Ranking variants of an antibody Fv against a Pseudomonas RNA helicase

The target, an RNA helicase from Pseudomonas: MTTDAKSVSDWMLAQIEKDGCLYQDDVVDHIVRAKSEVLLRENTEGNLVLGTTVLNAFKKLTPDSIVWVGPDKYWRWRVTEDEPGRNARG

The starting Fv, with VH and VL each numbered sequentially: VH: QVQLVQSGAEVKKPGASVKVSCKGSGYTFTDYSIHWVRQAPGQRLEWIGEIKPSNGRTKYNQKFKGRVTLTVDISASTAYMELSSLRSEDTAVYYCARSFGIGGATGLDIWGQGTLVTVSS VL: DVVMTQSPLSLPVTPGEPASISCRSSQSFVGNVANAYFNWYLQKPGQSPQLLIYGGSNRASGVPDRFSGSGSGTDFTLKISRVEAEDVGVYYCMQYILIQATFGQGTKVEIK

Here is the predicted structure of the unmutated complex.
Amino acid sequence: MTTDAKSVSDWMLAQIEKDGCLYQDDVVDHIVRAKSEVLLRENTEGNLVLGTTVLNAFKKLTPDSIVWVGPDKYWRWRVTEDEPGRNARG
Amino acid sequence: QVQLVQSGAEVKKPGASVKVSCKGSGYTFTDYSIHWVRQAPGQRLEWIGEIKPSNGRTKYNQKFKGRVTLTVDISASTAYMELSSLRSEDTAVYYCARSFGIGGATGLDIWGQGTLVTVSS
Amino acid sequence: DVVMTQSPLSLPVTPGEPASISCRSSQSFVGNVANAYFNWYLQKPGQSPQLLIYGGSNRASGVPDRFSGSGSGTDFTLKISRVEAEDVGVYYCMQYILIQATFGQGTKVEIK
């Protein structure tokens, strides 16, 4: 099984379908366990986060259905109360 | 046979803590989340929280904010729920249940037998 | 906060007759994702709850085909085509959504 941005984004959607939400830290752990750290980047605080190739693939896969909850660092299904765009506060 | 077996009934005073155990058998413990649900006498089922044994991720009902802690011991295939600062209103039967998923749909398919926790002065 | 509202709360039935229980969620979603997280449970007297329906309409293993679930969005229905004496108990809808699970009030089904 080849671990690349597409396979990770497919896995991410599958996790959200199963659990209703997905924390970025859990995706990072998945990628580290798959020895695919090239798909990660460090943010300005030195923490590992998803690289743009995975983020872009996931956005392409889930353009209208998923929001990023920034304060708590997870993705979930969009609700009718959500503001337009991919970002939510809660 | 897939089953969840809980620890025995507890009697506690207000202000104490209780820790209920839930041992899973007959399945791969880390493949399924464990939920905790309680039922006070004559009342509806009330969700307490969920723990994912594979990574320790927890989700809690906001009602129990700061009073509940969910943990797992993977080597023992056992989940734990600890509820602190007990009040008489916490008298209930406490259940653990595992969640499954098929094709994206989920449900609590296996439930423990329940643990009665009585809080009385 | 998500609120699950069941109707009726008490349902006396005659064995052999149909029964219907409705449940409404206060949380709507864009698209059809709500069904995946919607469940029905039966708690028979003195027992732990048991899963009847998951994903809005799928019968759990071992559940007789007289039980059926339907609905979408915010409105869901459980039907029992012919009630049997063993079907007595409290029926709960539940939705696991937005990092929490919420149960309805329960519908007590009993033989009249």
């Amino acid at each position: 099984m080849t671990t690349d941005a597409k396979s990770v984004s497919d896995w991410m959607l599958a996790q959200i379908e199963k659990d209703g939400c997905l924390y970025q830290d859990d995706v990072v752990d998945h990628i580290v366990r798959a020895k695919s750290e090239v798909l990660l980047r460090e943010n300005t605080e030195g923490n590992l986060v998803l690289g743009t190739t995975v983020l872009n693939a996931f956005k392409k896969l889930t353009p209208d259905s998923i929001v990023w909850v920034g304060p708590d660092k997870y993705w979930r299904w969009r609700v009718t109360e959500d503001e337009p765009g991919r970002n939510a506060r809660g | 046979q897939v089953q969840l077996v809980q620890s025995g009934a507890e009697v506690k005073k207000p202000g104490a803590s209780v820790k209920v155990s839930c041992k899973g058998s007959g399945y791969t413990f880390t493949d399924y989340s464990i939920h905790w649900v309680r039922q006070a006498p004559g009342q509806r089922l009330e969700w307490i929280g969920e723990i994912k044994p594979s990574n320790g991720r927890t989700k809690y009902n906001q009602k129990f904010k700061g009073r509940v802690t969910l943990t797992v011991d993977i080597s023992a295939s056992t989940a734990y729920m600890e509820l602190s600062s007990l009040r008489s209103e916490d008298t209930a039967v406490y259940y653990c249940a595992r969640s499954f998923g098929i094709g994206g749909a989920t449900g609590l398919d296996i439930w423990g037998q329940g643990t009665l926790v009585t809080v009385s002065s | 906060d998500v609120v699950m509202t069941q109707s009726p709360l008490s349902l006396p039935v005659t064995p052999g007759e149909p029964a219907s229980i409705s449940c409404r969620s206060s949380q709507s979603f864009v698209g059809n994702v709500a069904n995946a997280y919607f469940n029905w449970y039966l708690q028979k007297p003195g027992q732990s709850p048991q899963l009847l329906i998951y994903g809005g309409s799928n019968r759990a293993s071992g559940v007789p085909d007289r039980f059926s679930g339907s609905g979408s969005g915010t409105d869901f229905t459980l039907k029992i085509s012919r009630v049997e004496a063993e079907d007595v108990g409290v029926y709960y809808c539940m939705q696991y959504i937005l990092i929490q699970a919420t149960f309805g009030q329960g519908t007590k089904v009993e033989i009249k």

All structures and changes in binding described here came from computation, not from experiment.

1. VL V30P, in CDR-L1, scored below the starting design, which remained the baseline. Val30 had rested against the target's Arg78 and Thr80, but the proline variant could not be placed reliably. Proline restricts the backbone and has no amide hydrogen to donate, so it may have suited this stretch of the loop poorly.

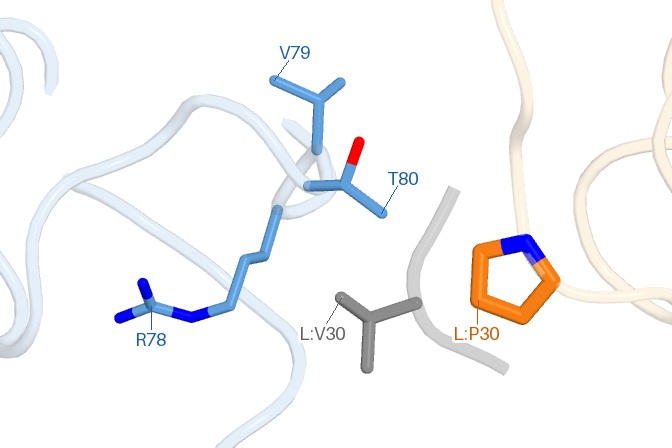
VL V30P overlaid on the earlier pose near target Arg78, Val79 and Thr80, with the old side chain in gray, the new one in orange and target residues in blue. Throughout, dashed lines are the polar contacts of just the one model drawn; some don't hold up in repeat predictions, and the text doesn't count them.

2. VH R57L, in CDR-H2, was a poorer predicted binder and was set aside. Arg57 had lain against the target's Tyr23 while forming a salt bridge with its Asp26. The model gave no dependable pose for the variant, but leucine cannot pair with a carboxylate, which is a plausible reason for the drop.

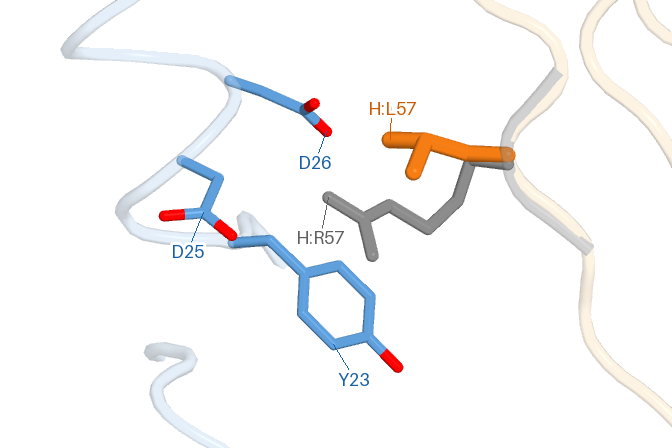
VH R57L superimposed on the earlier pose, beside target Tyr23, Asp25 and Asp26.

3. With VH S33N, in CDR-H1, predicted binding was far stronger, and this candidate became the baseline. Neither serine nor asparagine touched the target consistently. Elsewhere, VL Val30 and Ile97 gained contact with target Val79, and the hydrogen bond from VL Ser28 to target Thr80 gave way to one between their backbones. VH Thr106 eased away from target Lys18, as did VL Gln27 from Val79. The Fv may have settled differently, though no direct contact explained the gain.

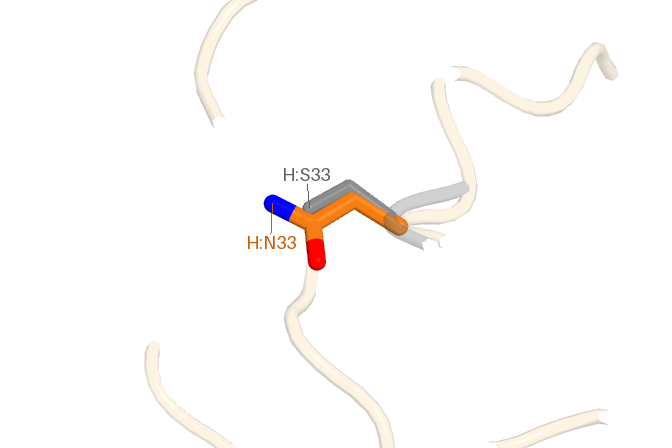
VH S33N, with the old binder laid onto the new pose and no target residue near enough to draw.

4. VH R57T scored far below the new baseline and was dropped. Its placement on the target was too uncertain to interpret. Threonine is short and uncharged, so it probably could replace neither arginine's reach along target Tyr23 nor the salt bridge to Asp26.

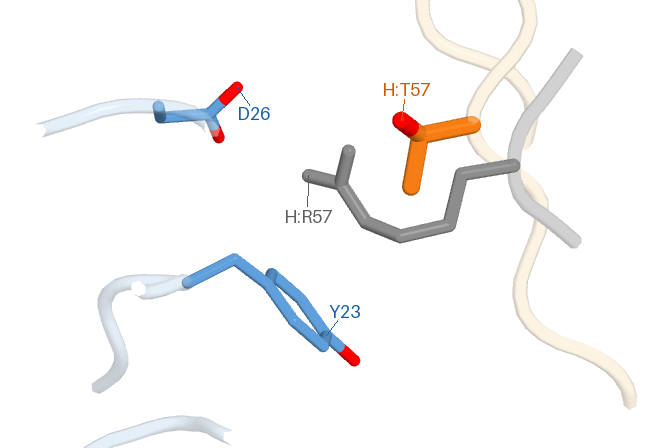
VH R57T with target Tyr23 and Asp26.

5. VL F29Y, in CDR-L1, was computed to be favorable and was carried forward. In the baseline, Phe29 leaned on target Trp77; tyrosine kept that contact and also reached Val79. Adding a hydroxyl preserves the aromatic ring while extending it a little, which may have improved the fit. The Val79 contact came and went in other models, however, so it was at best a partial explanation.

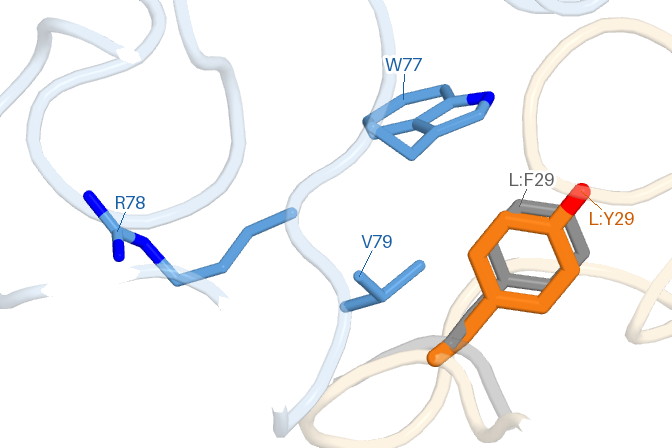
VL F29Y next to target Trp77, Arg78 and Val79.

6. Predicted binding was weaker with VH R57H, and the baseline stood. Histidine still met target Tyr23, but the salt bridge to Asp26 was gone. VH Asn55 picked up a hydrogen bond to that aspartate, apparently without making up the difference. Histidine is shorter than arginine and mostly uncharged at neutral pH, making it a less natural partner for an acid.

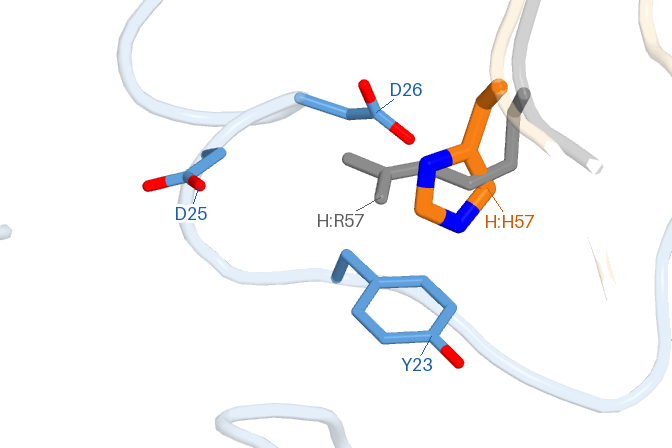
VH R57H alongside target Tyr23, Asp25 and Asp26.

7. VL Q27K, in CDR-L1, scored about level with the baseline and was not adopted. Glutamine had hydrogen-bonded to target Glu81, whereas lysine simply lay against it. Opposite charges might look like an easy gain, but no salt bridge appeared, and the exchange of one contact for another seemed to be an even trade.

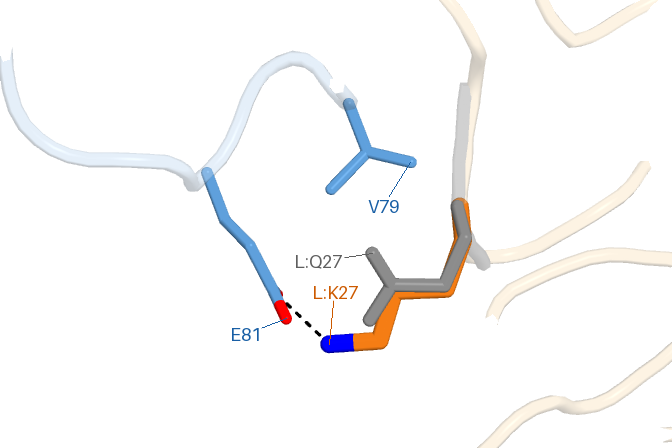
VL Q27K near target Val79 and Glu81.

8. VH G103E, in CDR-H3, left predicted binding essentially unchanged, so glycine stayed. Neither residue made a lasting contact with the target. Hydrogen bonds did appear elsewhere, linking the VH Asp31 backbone to target Lys18, VH Asn33 to target Asp19, and VH Lys52 to target Gln15. They brought no net benefit, perhaps because polar groups must give up bonds to water in order to pair with each other.

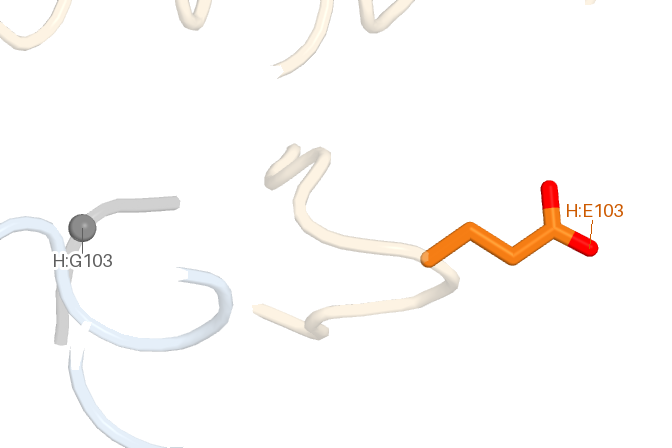
VH G103E, with the old binder superimposed on the new pose and no target residue within drawing range.

9. VH G101F, also in CDR-H3, was a better predicted binder and became the baseline. Glycine had only grazed target Lys18 and Asp19, while the phenyl ring settled against Glu17 and Lys18. Both are charged at their tips but have hydrocarbon stems that a ring can cover, and this added packing probably helped. Hydrogen bonds also formed from the VH Asp31 backbone to Lys18 and from VH Asn33 to Asp19, although these had appeared in candidate 8 without an improvement.

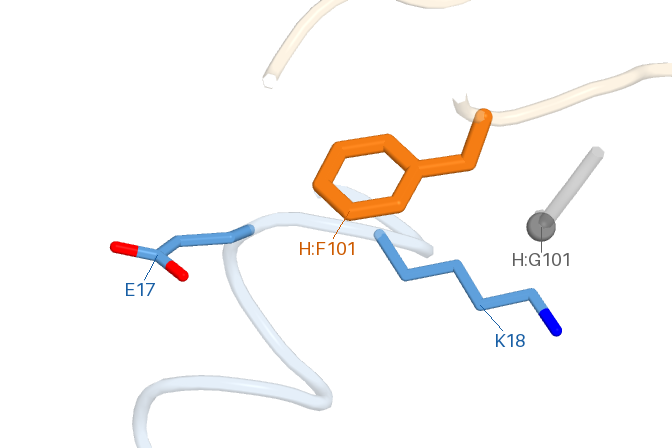
VH G101F beside target Glu17 and Lys18, with the old binder laid onto the new pose.

10. VL L98I, in CDR-L3, was computed to be roughly neutral, and leucine was retained. Both side chains nestled against target Arg76 and Val79. The two are hydrophobic isomers that differ in where they branch, and this patch of the target seemed to accept either shape.

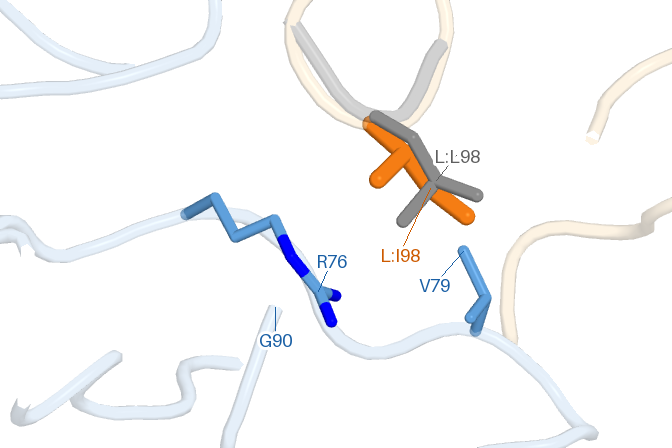
VL L98I among target Arg76, Val79 and Gly90.

11. VH R57F was a far poorer predicted binder and was discarded. The ring touched target Tyr23, Asp25 and Asp26, but could not form arginine's salt bridge. VH Asn55 gained a hydrogen bond to Asp26, while target Lys18 lost both its bond to the VH Asp31 backbone and its close approach to the like-charged VH Lys52. Covering acidic residues with a nonpolar ring, with no countercharge, probably cost more than the wider contact returned.

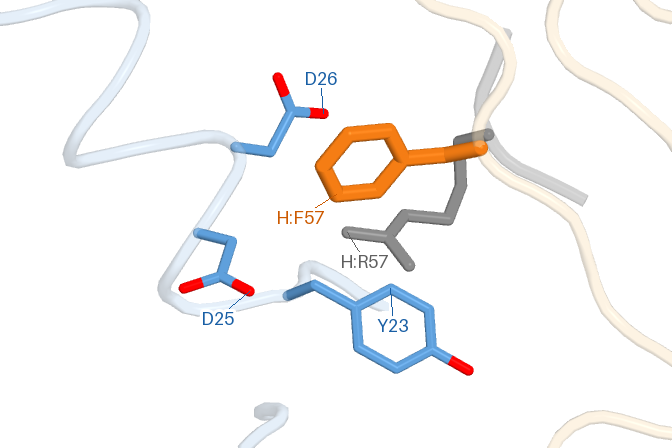
VH R57F with target Tyr23, Asp25 and Asp26.

12. VH T106D, in CDR-H3, was computed to be strongly unfavorable, leaving the baseline in place. Threonine had just brushed target Lys18, and aspartate found no stable partner. VH Ile102 came against target Asp19 and made a backbone hydrogen bond to it, and VL Tyr29 reached target Val79. Meanwhile, the hydrogen bonds from VH Asp31 and Asn33 disappeared, and VH Lys52 was no longer close to Lys18. A new negative charge in the vicinity of target Glu17 and Asp19 may have disturbed the loop, but these mixed changes did not establish a cause.

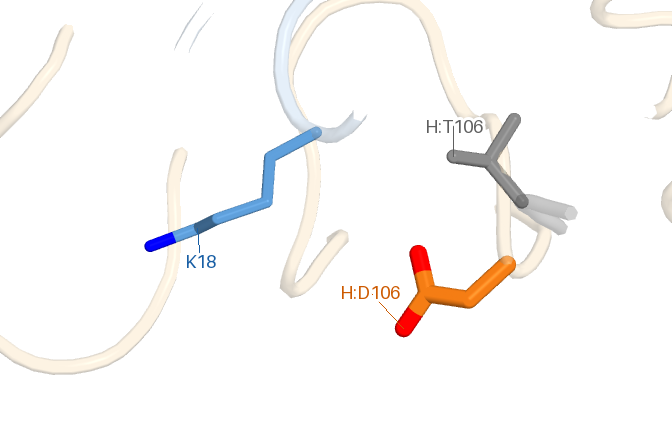
VH T106D near target Lys18.

13. With VL I99M, in CDR-L3, predicted binding was about the same, and isoleucine stayed. Methionine preserved the contacts with target Cys21 and Tyr74 and extended to Tyr23 as well. The extra reach may have been offset by the cost of holding a more flexible side chain still.

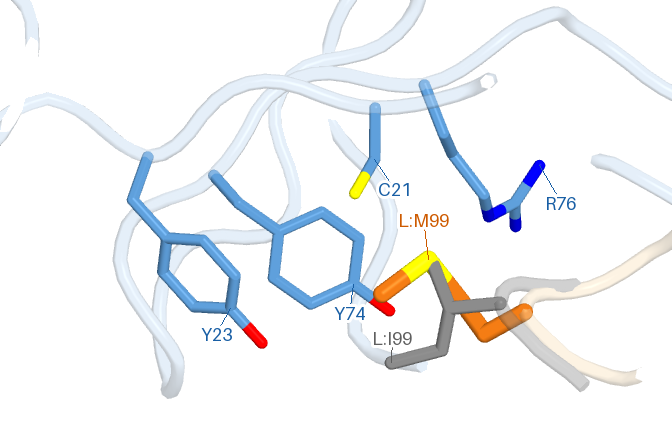
VL I99M among target Cys21, Tyr23, Tyr74 and Arg76.

14. VL I97N, in the same loop, scored far below the baseline and was not kept. Isoleucine had made a hydrophobic contact with target Val79, whereas asparagine had no persistent contact at all. VL Tyr29 touched Val79 in this candidate, evidently without compensating. The result suggested that a nonpolar side chain at VL 97 mattered, whether for covering the valine or for supporting the loop's shape.

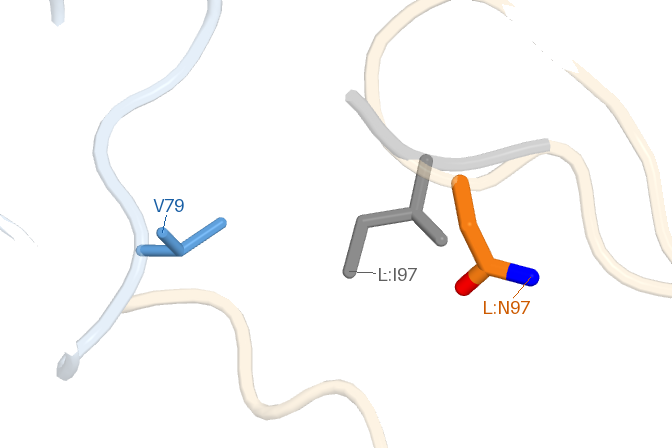
VL I97N beside target Val79.

15. VH F101Q gave weaker predicted binding, so phenylalanine remained. Glutamine still lay along target Lys18 but lost the contact with Glu17. A slimmer, more polar side chain presumably covered this surface less well than a broad ring, in keeping with the earlier comparison against glycine.

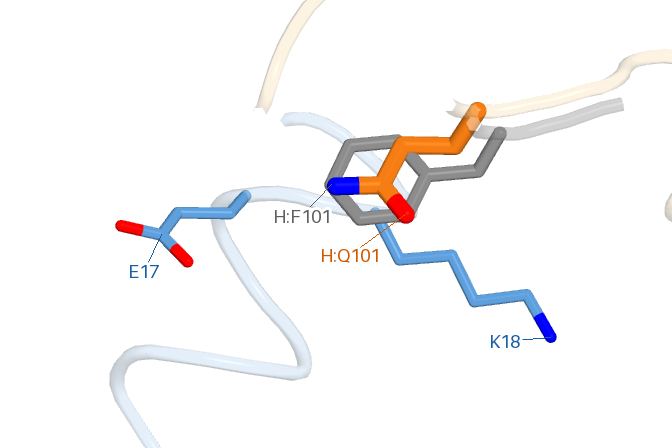
VH F101Q with target Glu17 and Lys18.

16. Predicted binding was far weaker with VH R57K, and arginine was kept. Lysine maintained both the contact with target Tyr23 and the salt bridge to Asp26. The only loss was the like-charge approach of VH Lys52 to target Lys18, which should not have hurt, so the contacts did not explain the outcome. Arginine's flat guanidinium group may stack and hydrogen-bond in a way that lysine's amine cannot, an inference that would also fit the leucine, threonine, histidine and phenylalanine results.

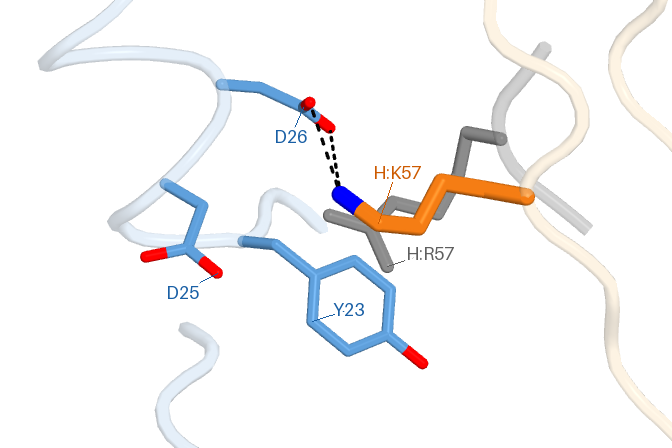
VH R57K next to target Tyr23, Asp25 and Asp26.

17. VH F101Y scored on a par with the baseline and did not replace it. Tyrosine covered target Glu17 and Lys18 just as phenylalanine had. The ring therefore seemed to be the useful feature, with the hydroxyl making little difference.

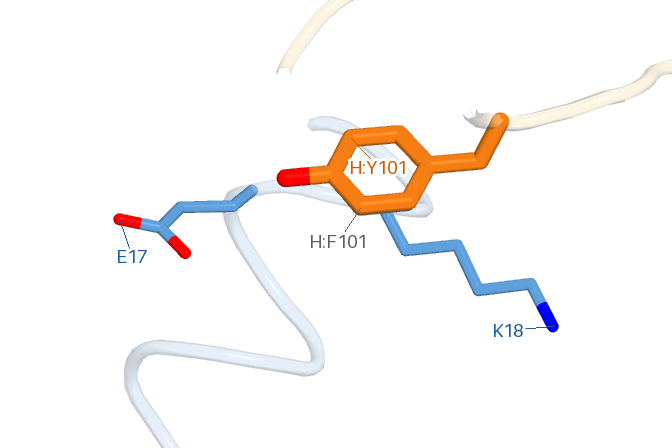
VH F101Y alongside target Glu17 and Lys18.

The best design overall was candidate 9, which combined VH S33N, VL F29Y and VH G101F. It was a far better predicted binder than the starting Fv, and its interface was modelled with confidence.

Its sequence: VH: QVQLVQSGAEVKKPGASVKVSCKGSGYTFTDYNIHWVRQAPGQRLEWIGEIKPSNGRTKYNQKFKGRVTLTVDISASTAYMELSSLRSEDTAVYYCARSFFIGGATGLDIWGQGTLVTVSS VL: DVVMTQSPLSLPVTPGEPASISCRSSQSYVGNVANAYFNWYLQKPGQSPQLLIYGGSNRASGVPDRFSGSGSGTDFTLKISRVEAEDVGVYYCMQYILIQATFGQGTKVEIK

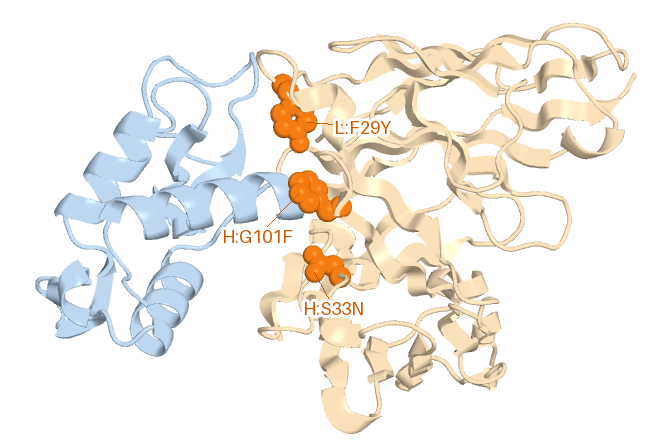
The whole final complex, with the target in pale blue, the binder in pale orange and the side chains that differ from the start as orange spheres.

On the VH side, the predictions favored arginine at 57, lying against target Tyr23 and paired with Asp26. They also favored an aromatic ring at VH 101, either phenylalanine or tyrosine, over target Glu17 and Lys18. Asparagine was much preferred to serine at VH 33, although the reason was unclear. In the final model it hydrogen-bonded to target Asp19, which also formed a salt bridge with VH Lys52 and a backbone hydrogen bond with VH Lys59.

On the VL side, the predictions favored aromatic and hydrophobic side chains around the target segment from Tyr74 to Thr80. VL Tyr29 met Trp77, VL Ile97 covered Val79, and VL Val30 made a backbone hydrogen bond with Arg78. Leucine and isoleucine served about equally at VL 98, as did isoleucine and methionine at VL 99. VL Tyr37 linked the target's Ile16 and Glu17 backbone to its Trp77, but was never varied, so its importance went untested.

The predictions argued against replacing VH Arg57, even with lysine, and against glycine or glutamine at VH 101, aspartate at VH 106, proline at VL 30 and asparagine at VL 97. Extra contacts alone were an unreliable guide. What scored best against this target was an arginine at its Asp26, a ring across its Glu17 and Lys18, and nonpolar cover around its Trp77 and Val79.